Biochemist: The target is the bacterial endoribonuclease YbeY. What is the site like?

Structural biologist: It is a broad surface of helices, strands and loops, mixing aromatic side chains, histidines and charged groups. The structures and effects on binding we discuss are a model's educated guesses, not measurements.

Biochemist: The target sequence is: MLKINFNKRVKCSWTSGRIKKVFNIISSRIKISGELEINIVGEKEIKDLNFRYRKKNKVTDVLSFAWQEDSVVKTKNLGQIYICYPQIERQAKEFKVLVEEEFVRMLTHGFLHIIGYNHEKNKDAKKMFKIQEEVVGEVFKN

The starting design, a 75-residue minibinder, is: MLKLPDAYQLRAFLKFDGVPVAVYEKDSDEPVEVLIQVYDEDGNILAEYRALVDDPFEEAYELALEAYERWVREQ

Predicted starting complex, target first:
Amino acid sequence: MLKINFNKRVKCSWTSGRIKKVFNIISSRIKISGELEINIVGEKEIKDLNFRYRKKNKVTDVLSFAWQEDSVVKTKNLGQIYICYPQIERQAKEFKVLVEEEFVRMLTHGFLHIIGYNHEKNKDAKKMFKIQEEVVGEVFKN
Amino acid sequence: MLKLPDAYQLRAFLKFDGVPVAVYEKDSDEPVEVLIQVYDEDGNILAEYRALVDDPFEEAYELALEAYERWVREQ
């Protein structure tokens, strides 16, 4: 069972309830349990994080941080996802897709990285593609 | 301890005439390595291309389109 801790630091239409619905759909395809922190942030915060952790002084759309056990500390913490909503809006406009569709796609992709999927491996790339696009399709099918 | 996963980051996911194309940025020094993958409807990789770019965000759409057009020509 996934426990979602949701934080919103910019104005947008996403709520804790909407995020939980997305992760309910994800959980129907991936058997995983633990705690996940989702942060919707602005350009300044994501740029600071990108610089701190990737040494790139620029805005990005998503940063995903996976928990890595370092000793005797036992936790069900899976990690944290930071999504820059203004950047998602710009990408969606450029790509001519719905903002909410782009958001779900990037959120899902970030989560798959947290739980260990890696598209460099062909097997994982196919699984990531299928899960990602099935989740997007189901969220927006009504 | 929280760490960034060691993986490419999705920069664009686009469809051209129904054909999905993804652009991924490798976490590397400049110039940045980009991986572009063209997929069938089942997620199998039909073509894979690599490029070195200065700004993956600025170039993602054009890289995806070029990859699609190249794949079409090779059919």
């Amino acid at each position: 069972m996934l426990k979602i801790n949701f934080n919103k630091r910019v104005k947008c239409s996403w709520t804790s309830g909407r995020i939980k619905k997305v992760f309910n759909i994800i959980s129907s395809r991936i058997k995983i349990s633990g705690e996940l922190e989702i942060n919707i942030v602005g350009e300044k915060e994501i740029k600071d994080l990108n610089f701190r952790y990737r040494k790139k002084n620029k805005v990005t759309d998503v940063l995903s941080f996976a928990w890595q056990e370092d000793s005797v500390v036992k936790t069900k913490n899976l990690g944290q996802i930071y999504i820059c909503y203004p950047q998602i809006e710009r990408q969606a406009k450029e790509f001519k897709v719905l903002v909410e569709e782009e958001f779900v796609r990037m959120l899902t992709h970030g989560f798959l990285h947290i739980i260990g999927y890696n598209h460099e491996k062909n097997k994982d790339a196919k699984k990531m593609f299928k899960i990602q696009e099935e989740v997007v399709g189901e969220v927006f099918k009504n | 301890m929280l760490k960034l996963p060691d993986a490419y980051q999705l920069r664009a996911f686009l469809k051209f005439d129904g054909v999905p194309v993804a652009v991924y940025e490798k976490d590397s020094d400049e110039p940045v390595e980009v991986l572009i993958q063209v997929y069938d409807e089942d997620g199998n990789i039909l073509a894979e291309y690599r490029a070195l770019v200065d700004d993956p965000f600025e170039e993602a759409y054009e890289l995806a389109l070029e990859a699609y057009e190249r794949w079409v020509r090779e059919q």

The binder's L10, in its second strand, rests against the target's R105, M106 and H109. Is L10→G predicted to be bad news for binding?

Structural biologist: Yes, it's bad news. Glycine makes only a backbone hydrogen bond to H109. The binder's F13 shifts toward M106 and H109, giving up the target's F129 and E133. Removing the leucine probably leaves a hollow that this rearrangement fills poorly.

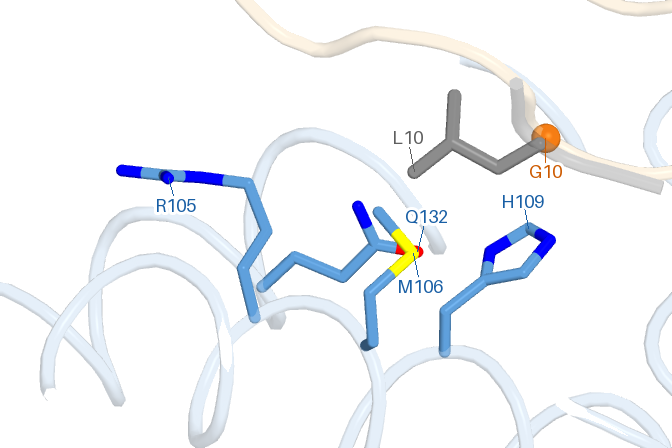
L10→G beside the target's R105, M106 and H109, with the old side chain gray, the new one orange and target residues blue. Throughout, dashed lines are the polar contacts of just the one model drawn; the text counts only contacts that most of the models share.

Biochemist: In the binder's first strand, K3 pairs backbones with the target's A66, and both touches and hydrogen-bonds to Q68. Would K3→M tighten or loosen the modelled grip?

Structural biologist: Neither, likely. The strand appears to slip by one residue: methionine takes over the target's F65, W67 and Q80 from the binder's L2, while the binder's L2 and L4 supply the backbone pairing. One hydrophobic side chain presumably stands in for another.

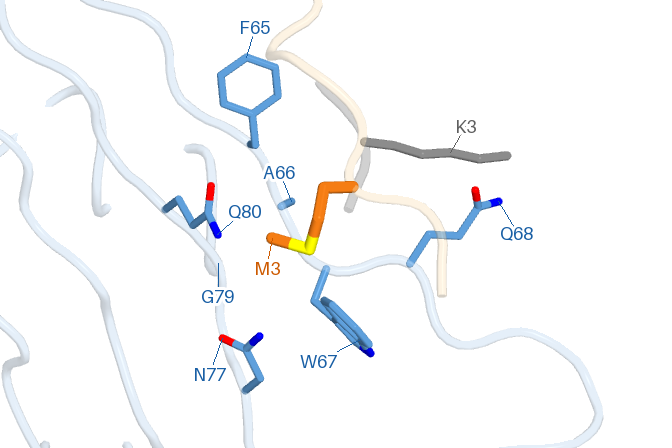
K3→M with the target's F65, A66, W67, Q68 and Q80.

Biochemist: The binder's loop residue D55 only grazes the target's K58. What is the expected affinity change for D55→S?

Structural biologist: None to speak of. Serine is just as marginal, so the charge seems to contribute little.

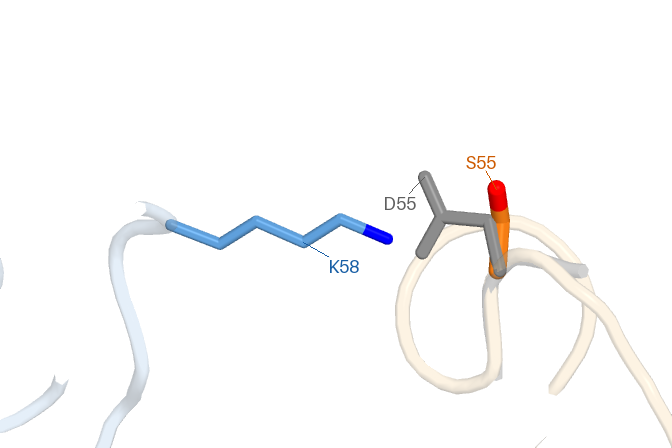
D55→S near the target's K58.

Biochemist: D42, also in a binder loop, skims the target's K126, F129 and K130. Does the model make D42→F bad news?

Structural biologist: No, neither good nor bad. The ring merely brushes K126 and F129, probably too distant to bury much surface.

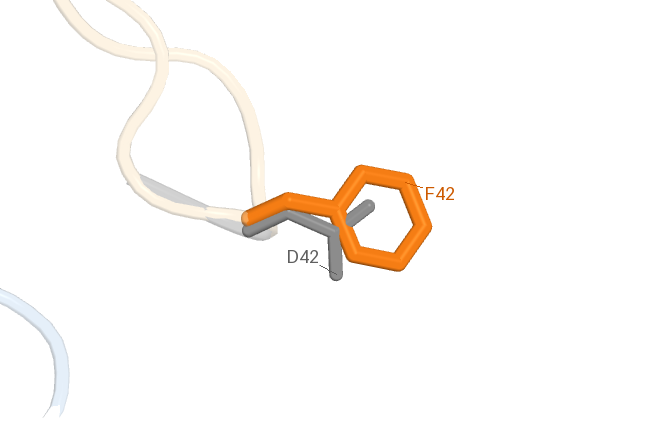
D42→F, with no target residue close enough to be drawn.

Biochemist: Q37, in the binder's fourth strand, hardly reaches the target's H119 and A125. Would Q37→R tighten or loosen the predicted grip?

Structural biologist: Tighten it. Arginine hydrogen-bonds to the backbone of H119, its extra length apparently bridging a gap that glutamine cannot. This variant becomes the parent sequence, the one that further swaps build on and are compared with.

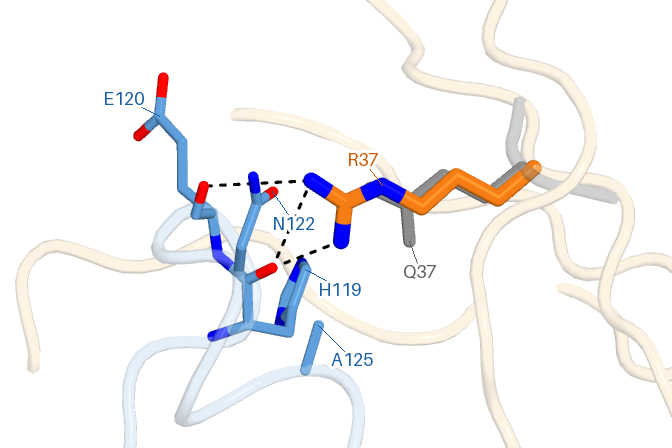
Q37→R with the target's H119, E120, N122 and A125.

Biochemist: Y8, in the binder's second strand, lies against the target's H119 and E120, with backbone hydrogen bonds to H113 and H119. What affinity change is expected for Y8→W?

Structural biologist: An increase. Tryptophan keeps the bond to H113 and, though it loses H119, both leans on E120 and hydrogen-bonds to it. A broad ring with an NH donor plausibly suits that glutamate. The swap joins R37 in the parent sequence.

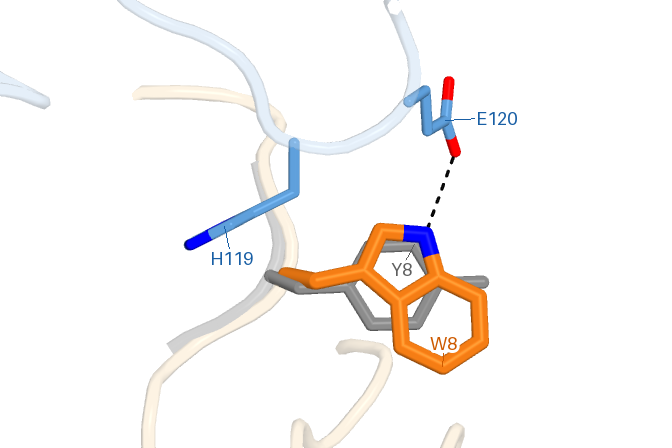
Y8→W beside the target's H119 and E120.

Biochemist: The binder's loop residue N44 hydrogen-bonds to the target's K126. Is N44→D bad news for predicted binding?

Structural biologist: No, neither good nor bad. Aspartate forms a salt bridge with K126, while the binder's K3 loses its hydrogen bond to the target's Q68. Water competes for exposed charges, which may limit the gain. N44 stays.

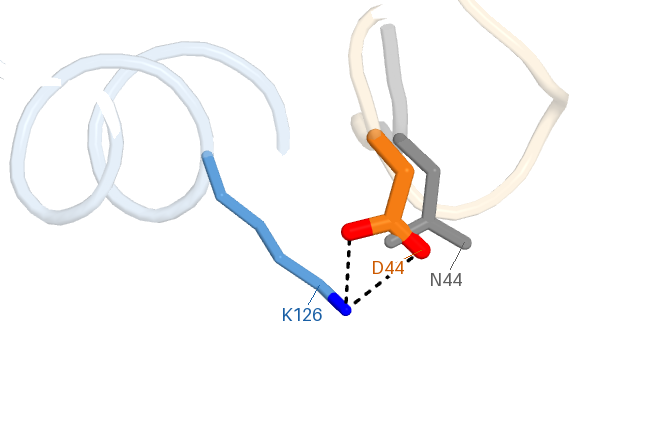
N44→D with the target's K126.

Biochemist: F13, in the binder's second strand, nestles against the target's R105, F129 and E133. Would F13→Y tighten or loosen the computed grip?

Structural biologist: Loosen it. Tyrosine touches the same residues. Elsewhere, the binder's L10 gains a backbone hydrogen bond to the target's H109, and its D27 loses a salt bridge to the target's K56. The contacts give no clear cause, though the hydroxyl may be awkward to accommodate.

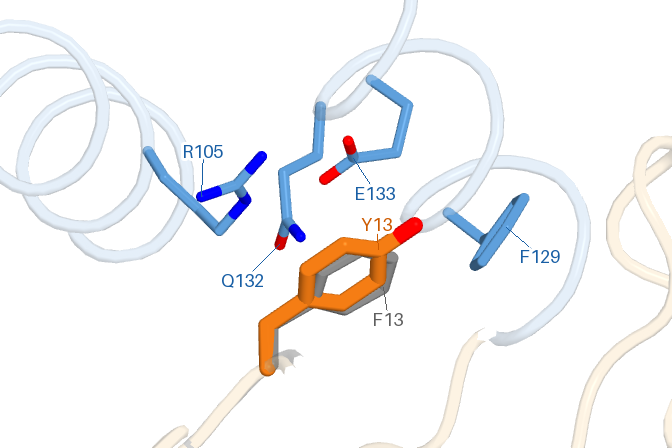
F13→Y among the target's R105, F129, Q132 and E133.

Biochemist: The binder's W8 has its backbone bond to the target's H113, plus packing and a hydrogen bond with E120. What is the expected affinity change for W8→F?

Structural biologist: A decrease. Phenylalanine keeps the backbone bond and still touches E120, but cannot hydrogen-bond to it. Since tryptophan also beats tyrosine, ring size may matter alongside the donor.

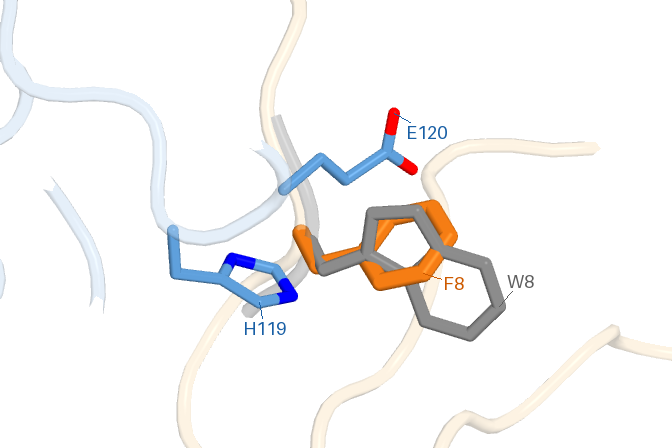
W8→F beside the target's H119 and E120.

Biochemist: At the binder's tip, M1 pairs backbones with the target's Q68. Is M1→L expected to be bad news?

Structural biologist: No, neither good nor bad. Leucine makes the same bond, which presumably depends little on the side chain.

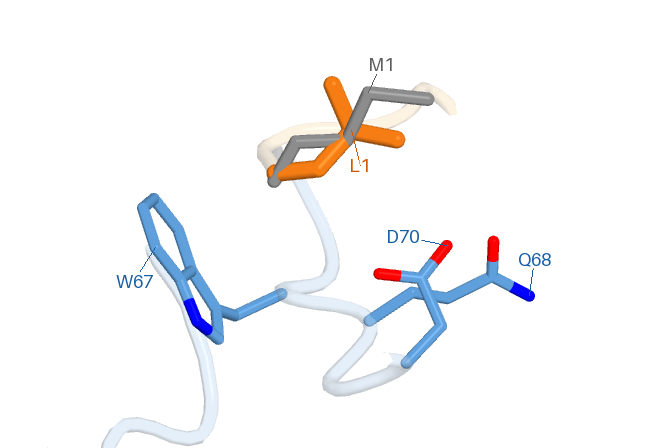
M1→L near the target's W67, Q68 and D70.

Biochemist: Back to the binder's F13, against the target's R105, F129 and E133. Would F13→M tighten or loosen the modelled grip?

Structural biologist: Loosen it. Methionine keeps R105 and F129 but loses E133, and the binder's L10 again gains its backbone bond to the target's H109. With tyrosine also worse, this spot seems to prefer a flat, wholly nonpolar ring.

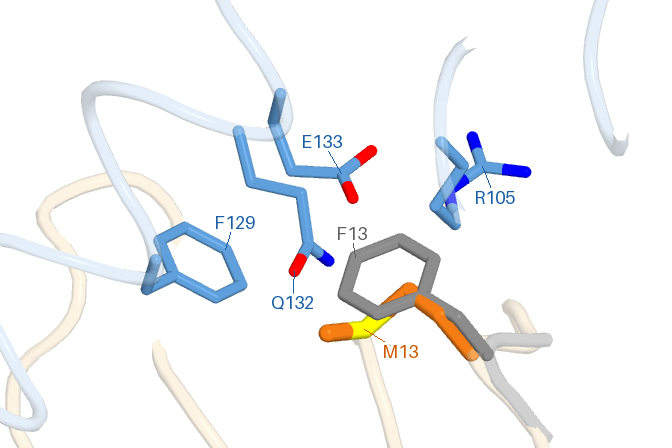
F13→M among the target's R105, F129, Q132 and E133.

Biochemist: And the expected affinity change for W8→D, replacing the binder residue that bonds to the target's H113 and E120?

Structural biologist: A large decrease. The model finds no reliable placement for the binder, so there are no contacts to interpret. Losing the ring and putting a negative charge near E120 could both contribute.

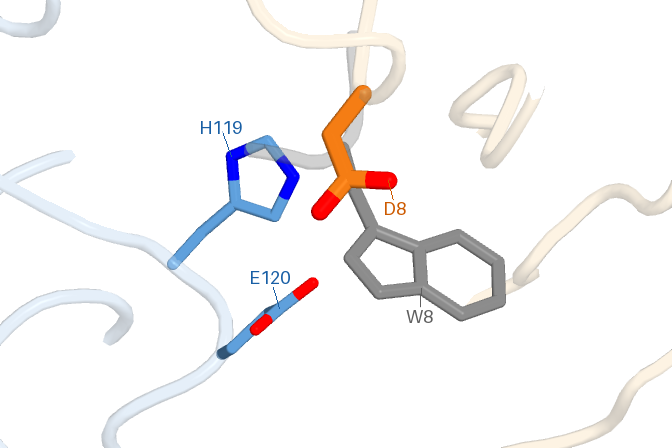
W8→D with the target's H119 and E120.

Biochemist: Y24, in the binder's third strand, sits against the target's H119. Is Y24→T predicted to be bad news?

Structural biologist: Yes, very bad news. Threonine still touches H119, and the binder's E25 loses its salt bridge to the target's R54. That hardly explains so large a drop; perhaps the ring fills space or supports the binder's own sheet.

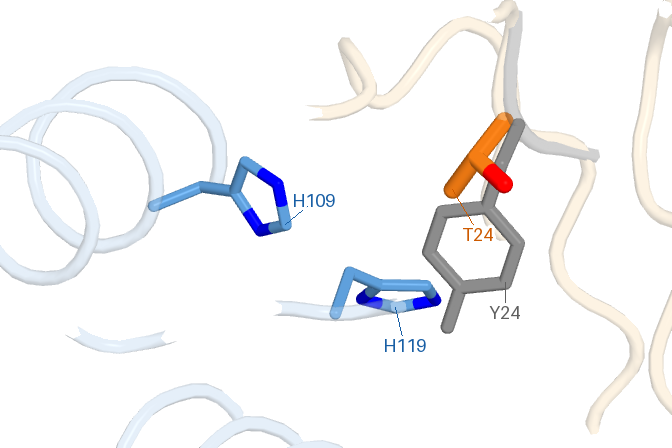
Y24→T near the target's H109 and H119.

Biochemist: The binder's loop residue E30 forms a salt bridge with the target's K58. Would E30→N tighten or loosen the predicted grip?

Structural biologist: Neither, likely. Asparagine makes no lasting contact with the target, which suggests that this ion pair is dispensable.

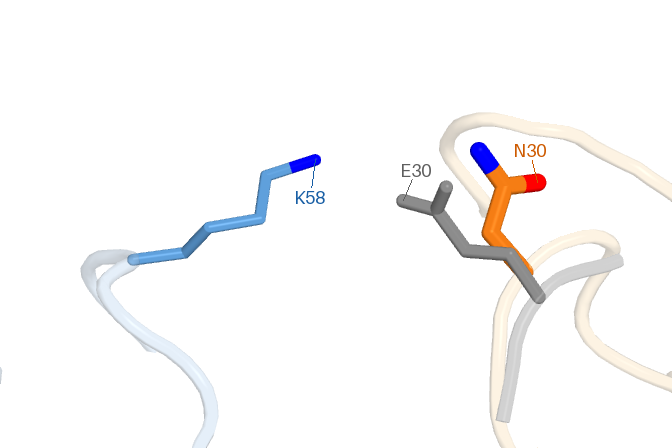
E30→N near the target's K58.

Biochemist: P5, in the loop after the binder's first strand, touches the target's H113. What is the expected affinity change for P5→I?

Structural biologist: An increase. Isoleucine makes a backbone hydrogen bond with the target's S64 and settles against A66, H113 and I114. Proline has no backbone NH, so replacing it probably extends the strand pairing while adding hydrophobic contact. Other contacts shift both ways: the binder's L4 reaches the target's L63 and its D6 pairs with R54, for instance, while its E25 lets go of K56. I5 enters the parent sequence.

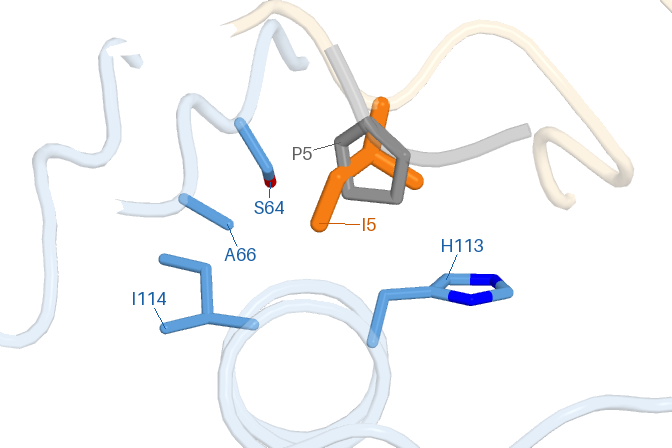
P5→I with the target's S64, A66, H113 and I114.

Biochemist: V32, in a binder loop, is only just in touch with the target's K56. Does the model make V32→E bad news?

Structural biologist: Yes, it's bad news. Glutamate forms salt bridges with the target's K56 and K58, but the binder's E30 loses K56, and its D6 and S28 lose the target's R54. The new charge seems to displace existing interactions rather than add to them.

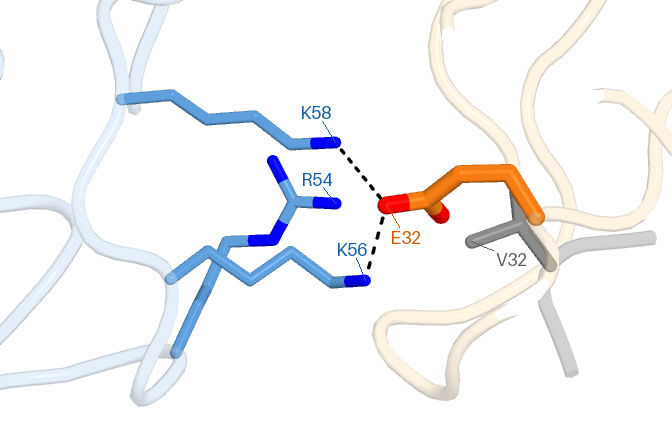
V32→E with the target's R54, K56 and K58.

Biochemist: L2, in the binder's first strand, tucks against the target's F65, W67, G79 and Q80. Would L2→P tighten or loosen the computed grip?

Structural biologist: Loosen it. Proline keeps F65 and W67 but misses G79 and Q80, and a new contact between the binder's F57 and the target's Q91 does not compensate. Proline probably reaches less far and suits a strand poorly.

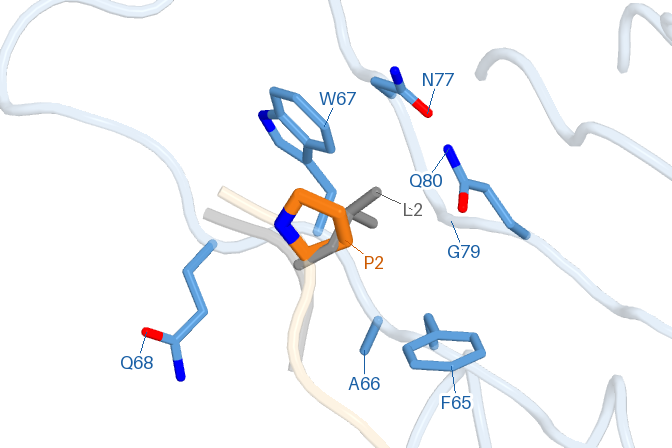
L2→P with the target's F65, W67, G79 and Q80.

Biochemist: Which design comes out best overall?

Structural biologist: The one carrying P5→I/Y8→W/Q37→R. It is predicted to bind far better than the starting design, and the model is confident of its interface.

Its sequence is: MLKLIDAWQLRAFLKFDGVPVAVYEKDSDEPVEVLIRVYDEDGNILAEYRALVDDPFEEAYELALEAYERWVREQ

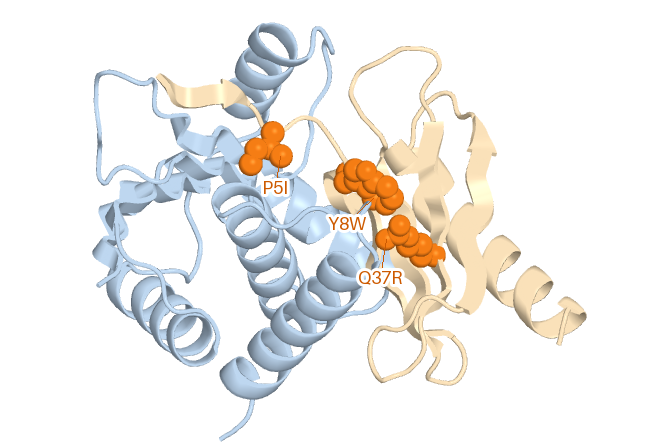
The whole final complex, with the target pale blue, the binder pale orange and side chains that differ from the start as orange spheres.

Biochemist: So what does this target want from a binder?

Structural biologist: The predictions favor a first strand that pairs with the target's backbone at S64, A66 and Q68, with leucine at binder position 2 against the target's F65 and W67, and isoleucine at 5 against its H113 and I114. Proline does worse at both positions.

Around the target's H119 and E120, they favor big side chains on the binder: tryptophan at 8, tyrosine at 24 and a long hydrogen-bond donor, arginine, at 37. The tryptophan packs on both target residues in the final model but no longer hydrogen-bonds to E120, so its bulk may be the steadier asset. Along the target's helices, they favor leucine at binder position 10 and phenylalanine at 13.

Above all, the predictions argue against aspartate at 8 and threonine at 24, and less strongly against glycine at 10 and tyrosine or methionine at 13. New salt bridges from the binder's loops to the target's lysines bring no expected gain, and can cost something when they displace existing contacts.